Designing a nanobody against a Bacteroidota tautomerase

The target is a tautomerase from Bacteroidota: MPYIQLEVRNHYPIETKKALAKAIGKAYAEIMEADIRRITVTIRELGDGSIWRCSEDEPWPAAIMMCDIRSGRPESMREELSKALVLLCNTHLELAVNELNIEFTQHSGDEMYHQWLGRLSDDWKPGGN

The starting nanobody, numbered sequentially like the target: QVQLVESGGGLVQAGGSLKVSCAASGRTSRFVIEAWFRQAPGKEREFVSGIIMKVVPVYADSVKGRFTISRDNTKNTVSLQMDSLKPEDTAVYYCAAVEYPMGSVTSAEAYQYWGQGTQVTVSS

Structure prediction before any mutation:
């Protein structure tokens, strides 16, 4: 089951976060060929001083997104999704394009319980969930 | 070269509907955002709606629920269906696109390509 964890410095109205989660779900479903109903998004509002990008000088405020997904999707799909996610966070949260880092963690399908099937999943294939 | 051409503007009564369309030609495959902006007399261009990565619509708060953006991938056309029009919607509507946006994507400064605009007038 695709899981997208966004960690941000600021706090946002509930309606803003709901609109972003809806947009992320649509982007993931369309680009990654997934059922939108299986996509979960968290938005962790860490607050000032709780997330930083390191540098040789002063650290900078930052955001990070972790995408935990099944193995099998080609690099081009993951790259296309990443571009969409950066732009969606810019649109909804006003995060600068370079403020958000995106990380993918991929696992075999059998590291995921698929509750619609009542069993551990298979790896992703075109046309699958 | 890239060319954006708007059509479908006109005069309509308040409460009415109108559809504007943007036909894109040339090297369009690299667009990451295709958007509509509008400019009323004496005001700056303001973001109305866009399609991110050819798939995800976004809307300014002032038009949400009344306007619907859509894309025809076969014709490379982006359309804006405008319902429940108000006199405040009167403006020149511009189609815009960008390959590598910098800064805020709701700012006109982020966009590389522009159409010449189509007038939409909503009478009281």
């Amino acid at each position: 089951m695709p899981y997208i964890q966004l960690e941000v410095r600021n706090h946002y109205p509930i309606e803003t976060k709901k609109a972003l989660a809806k947009a992320i779900g649509k982007a993931y479903a369309e680009i990654m060929e997934a059922d939108i109903r299986r996509i979960t998004v968290t938005i962790r509002e860490l607050g000032d001083g709780s997330i930083w990008r390191c540098s040789e000088d002063e650290p900078w405020p930052a955001a990070i997104m972790m995408c935990d997904i099944r193995s099998g999707r080609p690099e081009s799909m993951r790259e296309e999704l990443s571009k969409a996610l950066v732009l969606l966070c810019n649109t909804h949260l006003e995060l600068a394009v370079n403020e958000l880092n995106i990380e993918f963690t991929q696992h075999s399908g059998d590291e995921m319980y698929h509750q619609w099937l009542g069993r551990l999943s298979d790896d992703w294939k075109p046309g699958g969930n | 070269q890239v060319q954006l051409v708007e059509s479908g503007g006109g005069l309509v009564q308040a409460g009415g509907s109108l559809k504007v369309s943007c036909a894109a030609s040339g090297r369009t495959s690299r667009f990451v955002i295709e958007a509509w902006f509008r400019q009323a007399p004496g005001k700056e261009r303001e973001f109305v709606s866009g399609i991110i990565m050819k798939v995800v619509p976004v809307y300014a708060d002032s038009v949400k629920g009344r306007f619907t953006i859509s894309r025809d991938n076969t014709k490379n056309t982006v359309s804006l269906q405008m319902d429940s029009l108000k006199p405040e919607d009167t403006a020149v509507y511009y189609c815009a696109a960008v390959e590598y946006p910098m800064g805020s994507v709701t700012s006109a400064e982020a966009y590389q390509y522009w159409g010449q605009g189509t007038q939409v007038t909503v009478s009281s």

Every structure and every change in binding described here is a computed prediction, not a measurement.

1. Is the binder swap M102E predicted to be harmful or helpful? Helpful, apparently. Position 102 lies in CDR3, and neither the old methionine nor the new glutamate keeps a steady contact with the target. A charged side chain generally suits an exposed site better than a greasy one, but the contacts do not explain the gain. This candidate becomes the running best.

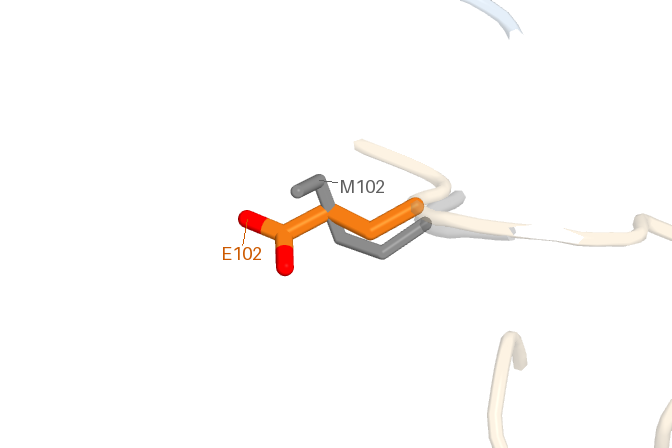
M102E, with the old side chain in gray and the new in orange; target residues, blue in the close-ups, are too distant to appear here. Each close-up shows one of several predicted models, with close polar atoms joined by dashes; the text goes by what most predictions agree on, which may be fewer bonds.

2. If we swap in P101V, does the modelled binder hold onto the target any differently? Yes, it holds on better. In CDR3, P101 only grazes the target's L87 and V97. Valine settles against L87, and the binder's V105 now reaches that leucine too. Fuller burial of its nonpolar side chain probably accounts for the improvement, though releasing proline's backbone constraint may also contribute. P101V is carried forward.

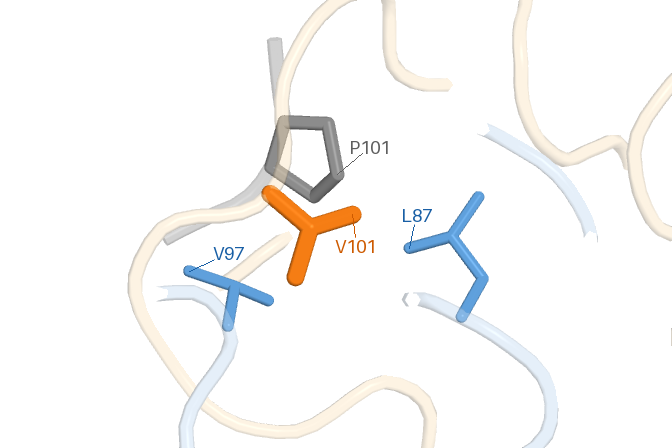
P101V beside the target's L87 and V97.

3. How does the V58Q candidate fare against the target, compared with the running best? It is predicted to fare worse. V58, in CDR2, rests against the target's T91. Glutamine gives up that contact and forms a hydrogen bond to the target's H92. The trade seems a poor one, perhaps because a flexible polar side chain must shed water and lose mobility to make its bond. Valine stays.

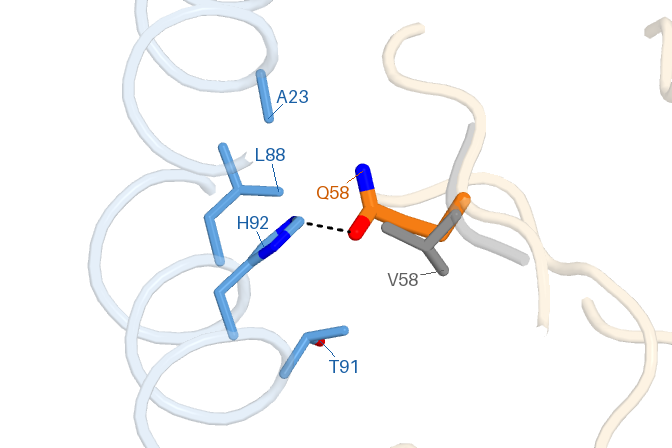
V58Q with the target's A23, L88, T91 and H92.

4. Would you expect P57V to destabilise the binder–target complex? Yes, the complex is likely to be greatly destabilised. P57, in CDR2, leans on the target's K26, whereas the valine candidate cannot be placed reliably on the target, leaving no new contacts to inspect. Proline's ring restricts the backbone and may hold this stretch of the loop in a shape that fits. The running best keeps its proline.

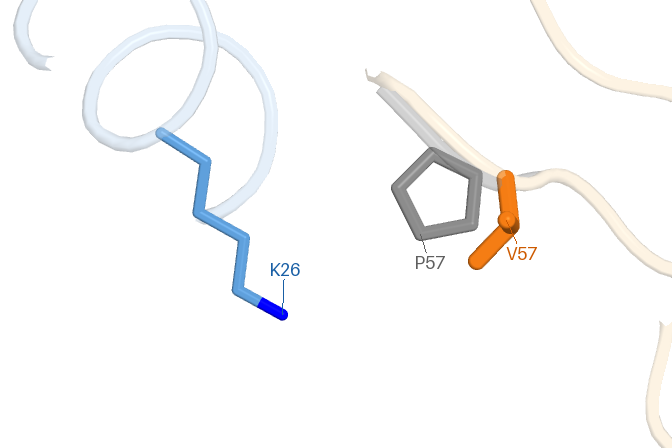
P57V next to the target's K26.

5. Are V55I and V58L together expected to be affinity-enhancing or affinity-reducing? They are expected to be strongly reducing. In the running best, V55 lies against the target's E30 and I31, and V58 against T91. With both CDR2 residues enlarged, no dependable binding arrangement emerges. Isoleucine may crowd its site, or leucine, which branches farther from the backbone than valine, may be the wrong shape. Neither swap can be blamed individually, and both are dropped.

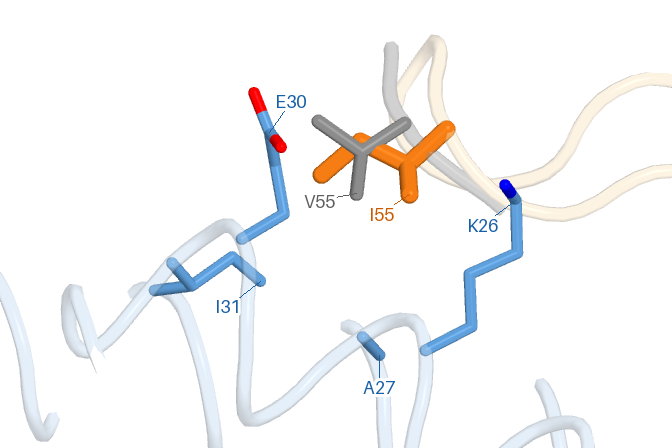
V55I with the target's K26, A27, E30 and I31.

6. Does the candidate with V58I and V105T show enhanced predicted affinity over the running best? Yes, enhanced. I58 preserves the contact with the target's T91, so this site can take an extra carbon on a valine-like branch. In CDR3, T105 keeps valine's contacts with the target's L87 and N90, including the backbone hydrogen bond to N90, and adds a hydrogen bond to T91. Threonine resembles valine in shape but carries a hydroxyl, so it can gain a polar partner without giving up the fit. That is a plausible source of the gain, although the swaps are not tested apart. Both enter the running best.

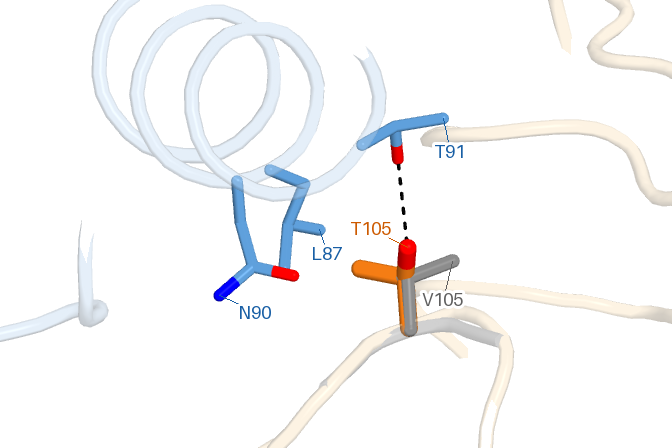
V105T among the target's L87, N90 and T91.

7. Is I33W harmful or helpful in the prediction? Very harmful, apparently. I33, in CDR1, meets the target's L87, as do the binder's V32, I52, V101 and T105. With tryptophan here, the complex has no trustworthy model. The large, rigid indole probably cannot fit among the side chains already gathered around that leucine. I33 is retained.

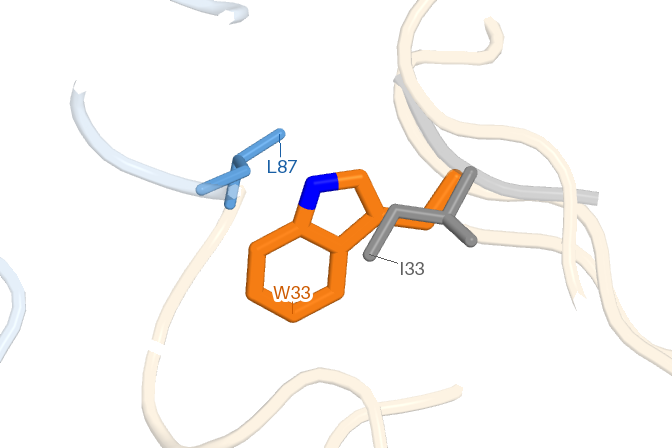
I33W laid onto the earlier design's pose, near the target's L87.

8. If we swap in I52M and M53P, is the binder predicted to hold onto the target any differently? Yes, it loses hold badly. These CDR2 neighbours cover much of one target helix, I52 touching A84, L87 and L88, and M53 touching E80, K83 and A84. After the swaps, the binder's placement becomes uncertain. Proline lacks methionine's reach and may bend the loop, while methionine at 52 replaces a compact branch with a flexible chain. Either or both could be responsible, and neither is kept.

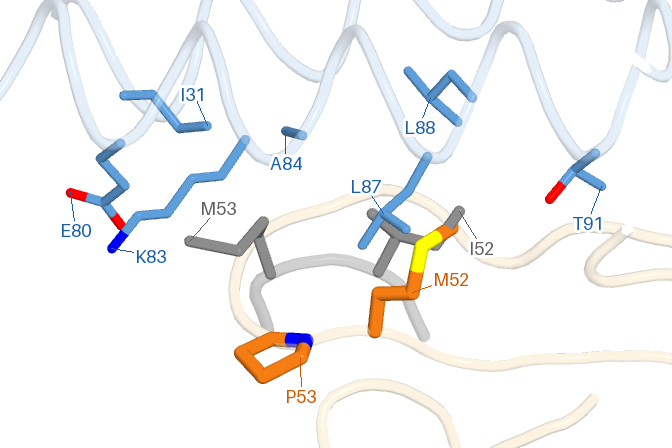
I52M and M53P with the target's I31, E80, K83, A84, L87, L88 and T91.

9. How does I33L compare with the running best? It is predicted to fare about equally. Isoleucine sits firmly against the target's L87, while leucine only brushes it. Since this looser contact costs little and tryptophan costs a great deal, modest size may matter more at this CDR1 position than exact branching. The running best is unchanged.

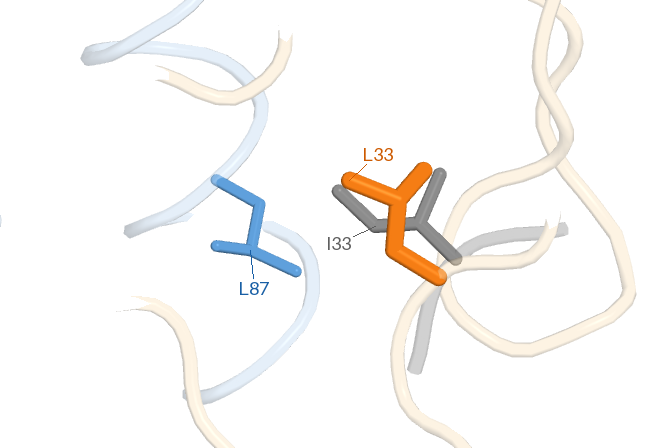
I33L beside the target's L87.

10. Would you expect V101L to destabilise the complex? No, its stability likely stays about the same. Leucine maintains this CDR3 position's contact with the target's L87 and extends to V97, in a target loop. The added contact brings no clear benefit, which suggests that valine already covers the useful surface. V101 remains.

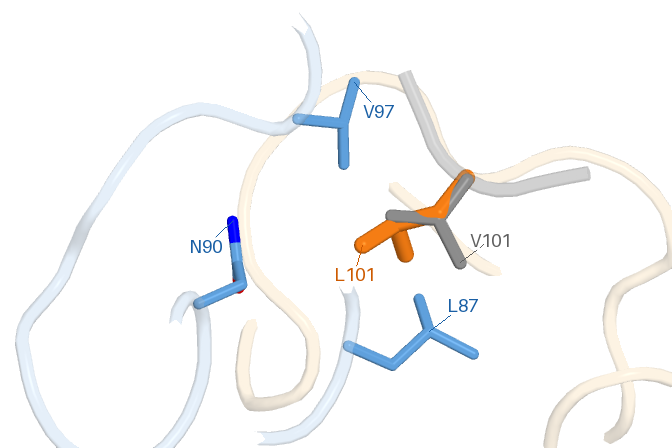
V101L with the target's L87, N90 and V97.

11. Is the pairing of I33F and V56T expected to raise or lower affinity? It is expected to lower it sharply. Beforehand, I33 touches the target's L87, and V56, in CDR2, nestles among A23, A27 and L88. Afterwards, the modelling finds no convincing fit. Phenylalanine may crowd position 33, as tryptophan seems to. Threonine at 56 would put a hydroxyl among nonpolar side chains, which offer none of the bonding it finds at 105. The two effects cannot be separated, and both swaps are discarded.

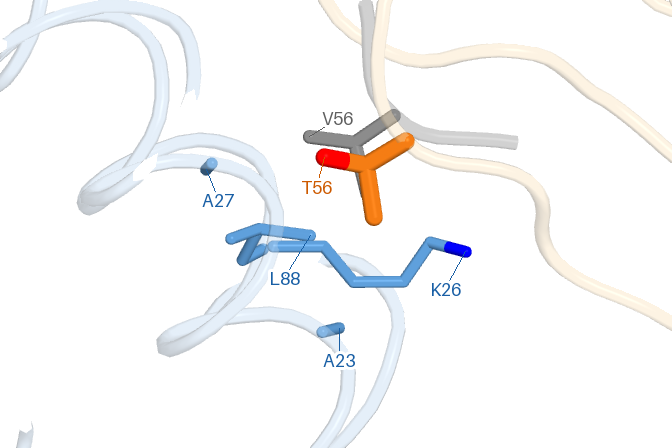
V56T with the target's A23, K26, A27 and L88.

12. Does the candidate with I52V and A110S show enhanced predicted affinity over the running best? Yes, enhanced. V52 reaches the target's A84, L87 and L88 just as isoleucine does, with one carbon fewer. Position 110, in CDR3, has no lasting target contact as either alanine or serine. Elsewhere, the binder's T105 gains a further hydrogen bond to the target's N90. A smaller residue at 52 might let the binder seat more comfortably, but serine could also act indirectly, so the credit stays with the pair. Both are carried forward.

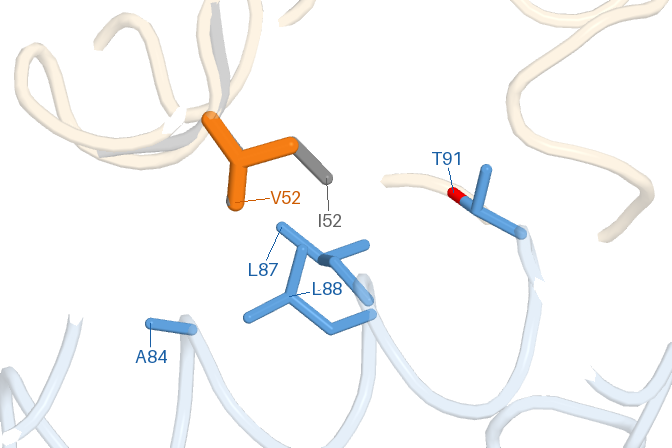
I52V against the target's A84, L87, L88 and T91.

13. Is V56W predicted to be harmful or helpful? Severely harmful, apparently. V56 fits between two target helices, touching A23, K26 and A27 on one and L88 on the other. The tryptophan candidate yields no credible bound structure. The small alanines probably allow a close approach that leaves room for valine but not for a double ring. Valine stays.

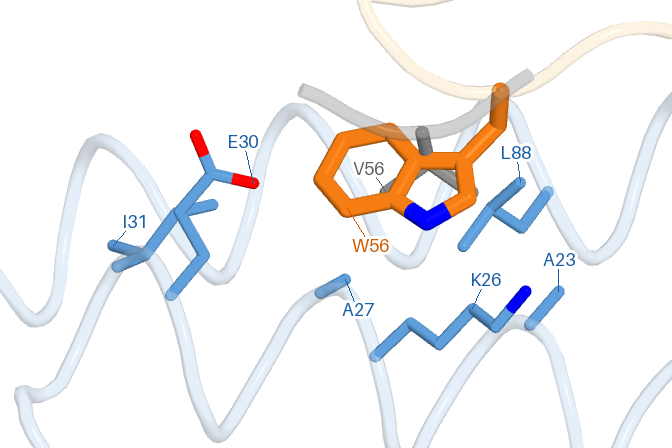
V56W with the target's A23, K26, A27, E30, I31 and L88.

14. If we swap in V52W and G103L, does the modelled binder hold on any differently? Yes, its hold is much weaker. W52 still touches the target's L87 and L88, but loses A84 and instead contacts T91, forming a hydrogen bond to it. The binder's I58 loses T91, while M53 gains L87. In CDR3, L103 keeps glycine's backbone hydrogen bond to the target's N90. The reshuffling suggests that tryptophan displaces its CDR2 neighbours, though losing glycine's backbone freedom could also be costly. Neither swap is adopted.

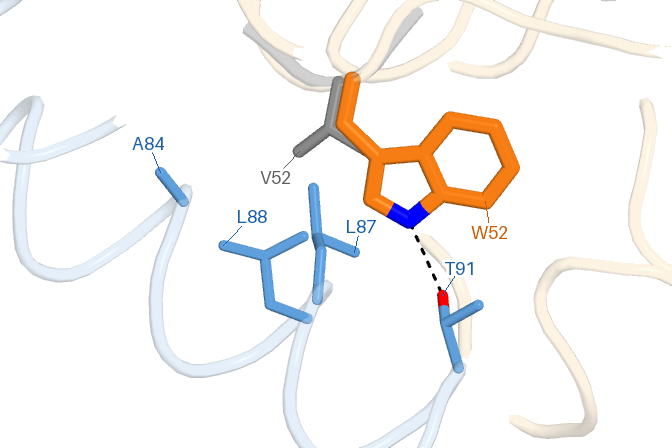
V52W with the target's A84, L87, L88 and T91.

15. How does the M53W candidate fare compared with the running best? It is predicted to fare far worse. Tryptophan touches the same target residues as methionine, namely E80, K83 and A84, but the neighbouring V52 of the binder loses contact with A84. Methionine can flex along a helix surface, whereas the rigid ring may prop CDR2 away from it. M53 is kept.

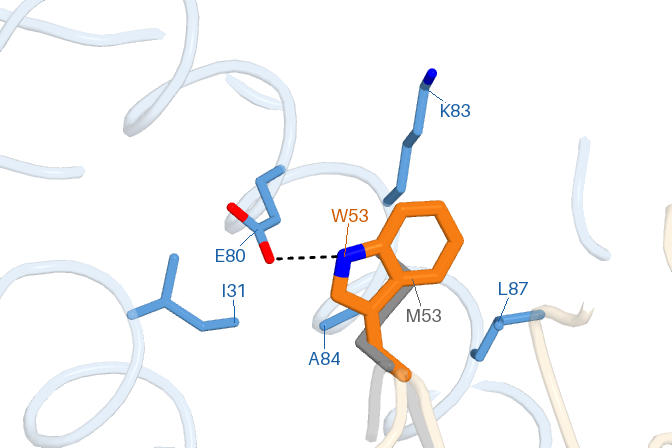
M53W with the target's I31, E80, K83, A84 and L87.

The best design overall is candidate 12, which carries I52V, V58I, P101V, M102E, V105T and A110S. It is predicted to bind far better than the starting nanobody, and its interface is modelled with confidence.

Its sequence is: QVQLVESGGGLVQAGGSLKVSCAASGRTSRFVIEAWFRQAPGKEREFVSGIVMKVVPIYADSVKGRFTISRDNTKNTVSLQMDSLKPEDTAVYYCAAVEYVEGSTTSAESYQYWGQGTQVTVSS

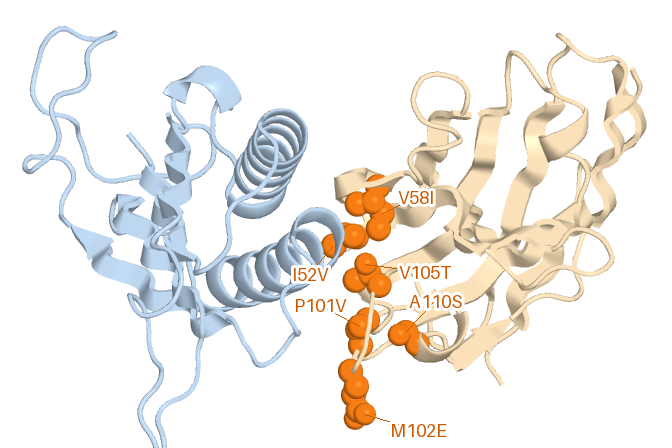
The whole final complex, with the target in pale blue, the binder in pale orange and the side chains that differ from the start as orange spheres.

For this target, the predictions favor compact nonpolar side chains fitted closely against two helices. The target's L87 is the hub, surrounded by the binder's V32, I33, V52, V101 and T105, and leucine is tolerated at 33 or 101 without benefit. CDR2 supplies much of the rest: flexible M53 along the target's E80, K83 and A84, V55 at E30 and I31, V56 between the helices, P57 at K26, and a branched valine or isoleucine at 58 against T91.

Polar groups are favored where they preserve that fit. The binder's G103 bonds through its backbone to the target's N90, and T105 bonds to both N90 and T91. Glutamate at 102 is also favored, for reasons the contacts do not reveal.

The predictions argue against tryptophan at 33, 53 or 56, valine in place of P57, and glutamine at 58. Phenylalanine at 33, methionine or tryptophan at 52, proline at 53, isoleucine at 55, threonine at 56, and leucine at 58 or 103 are suspect too, though each is seen only alongside another swap.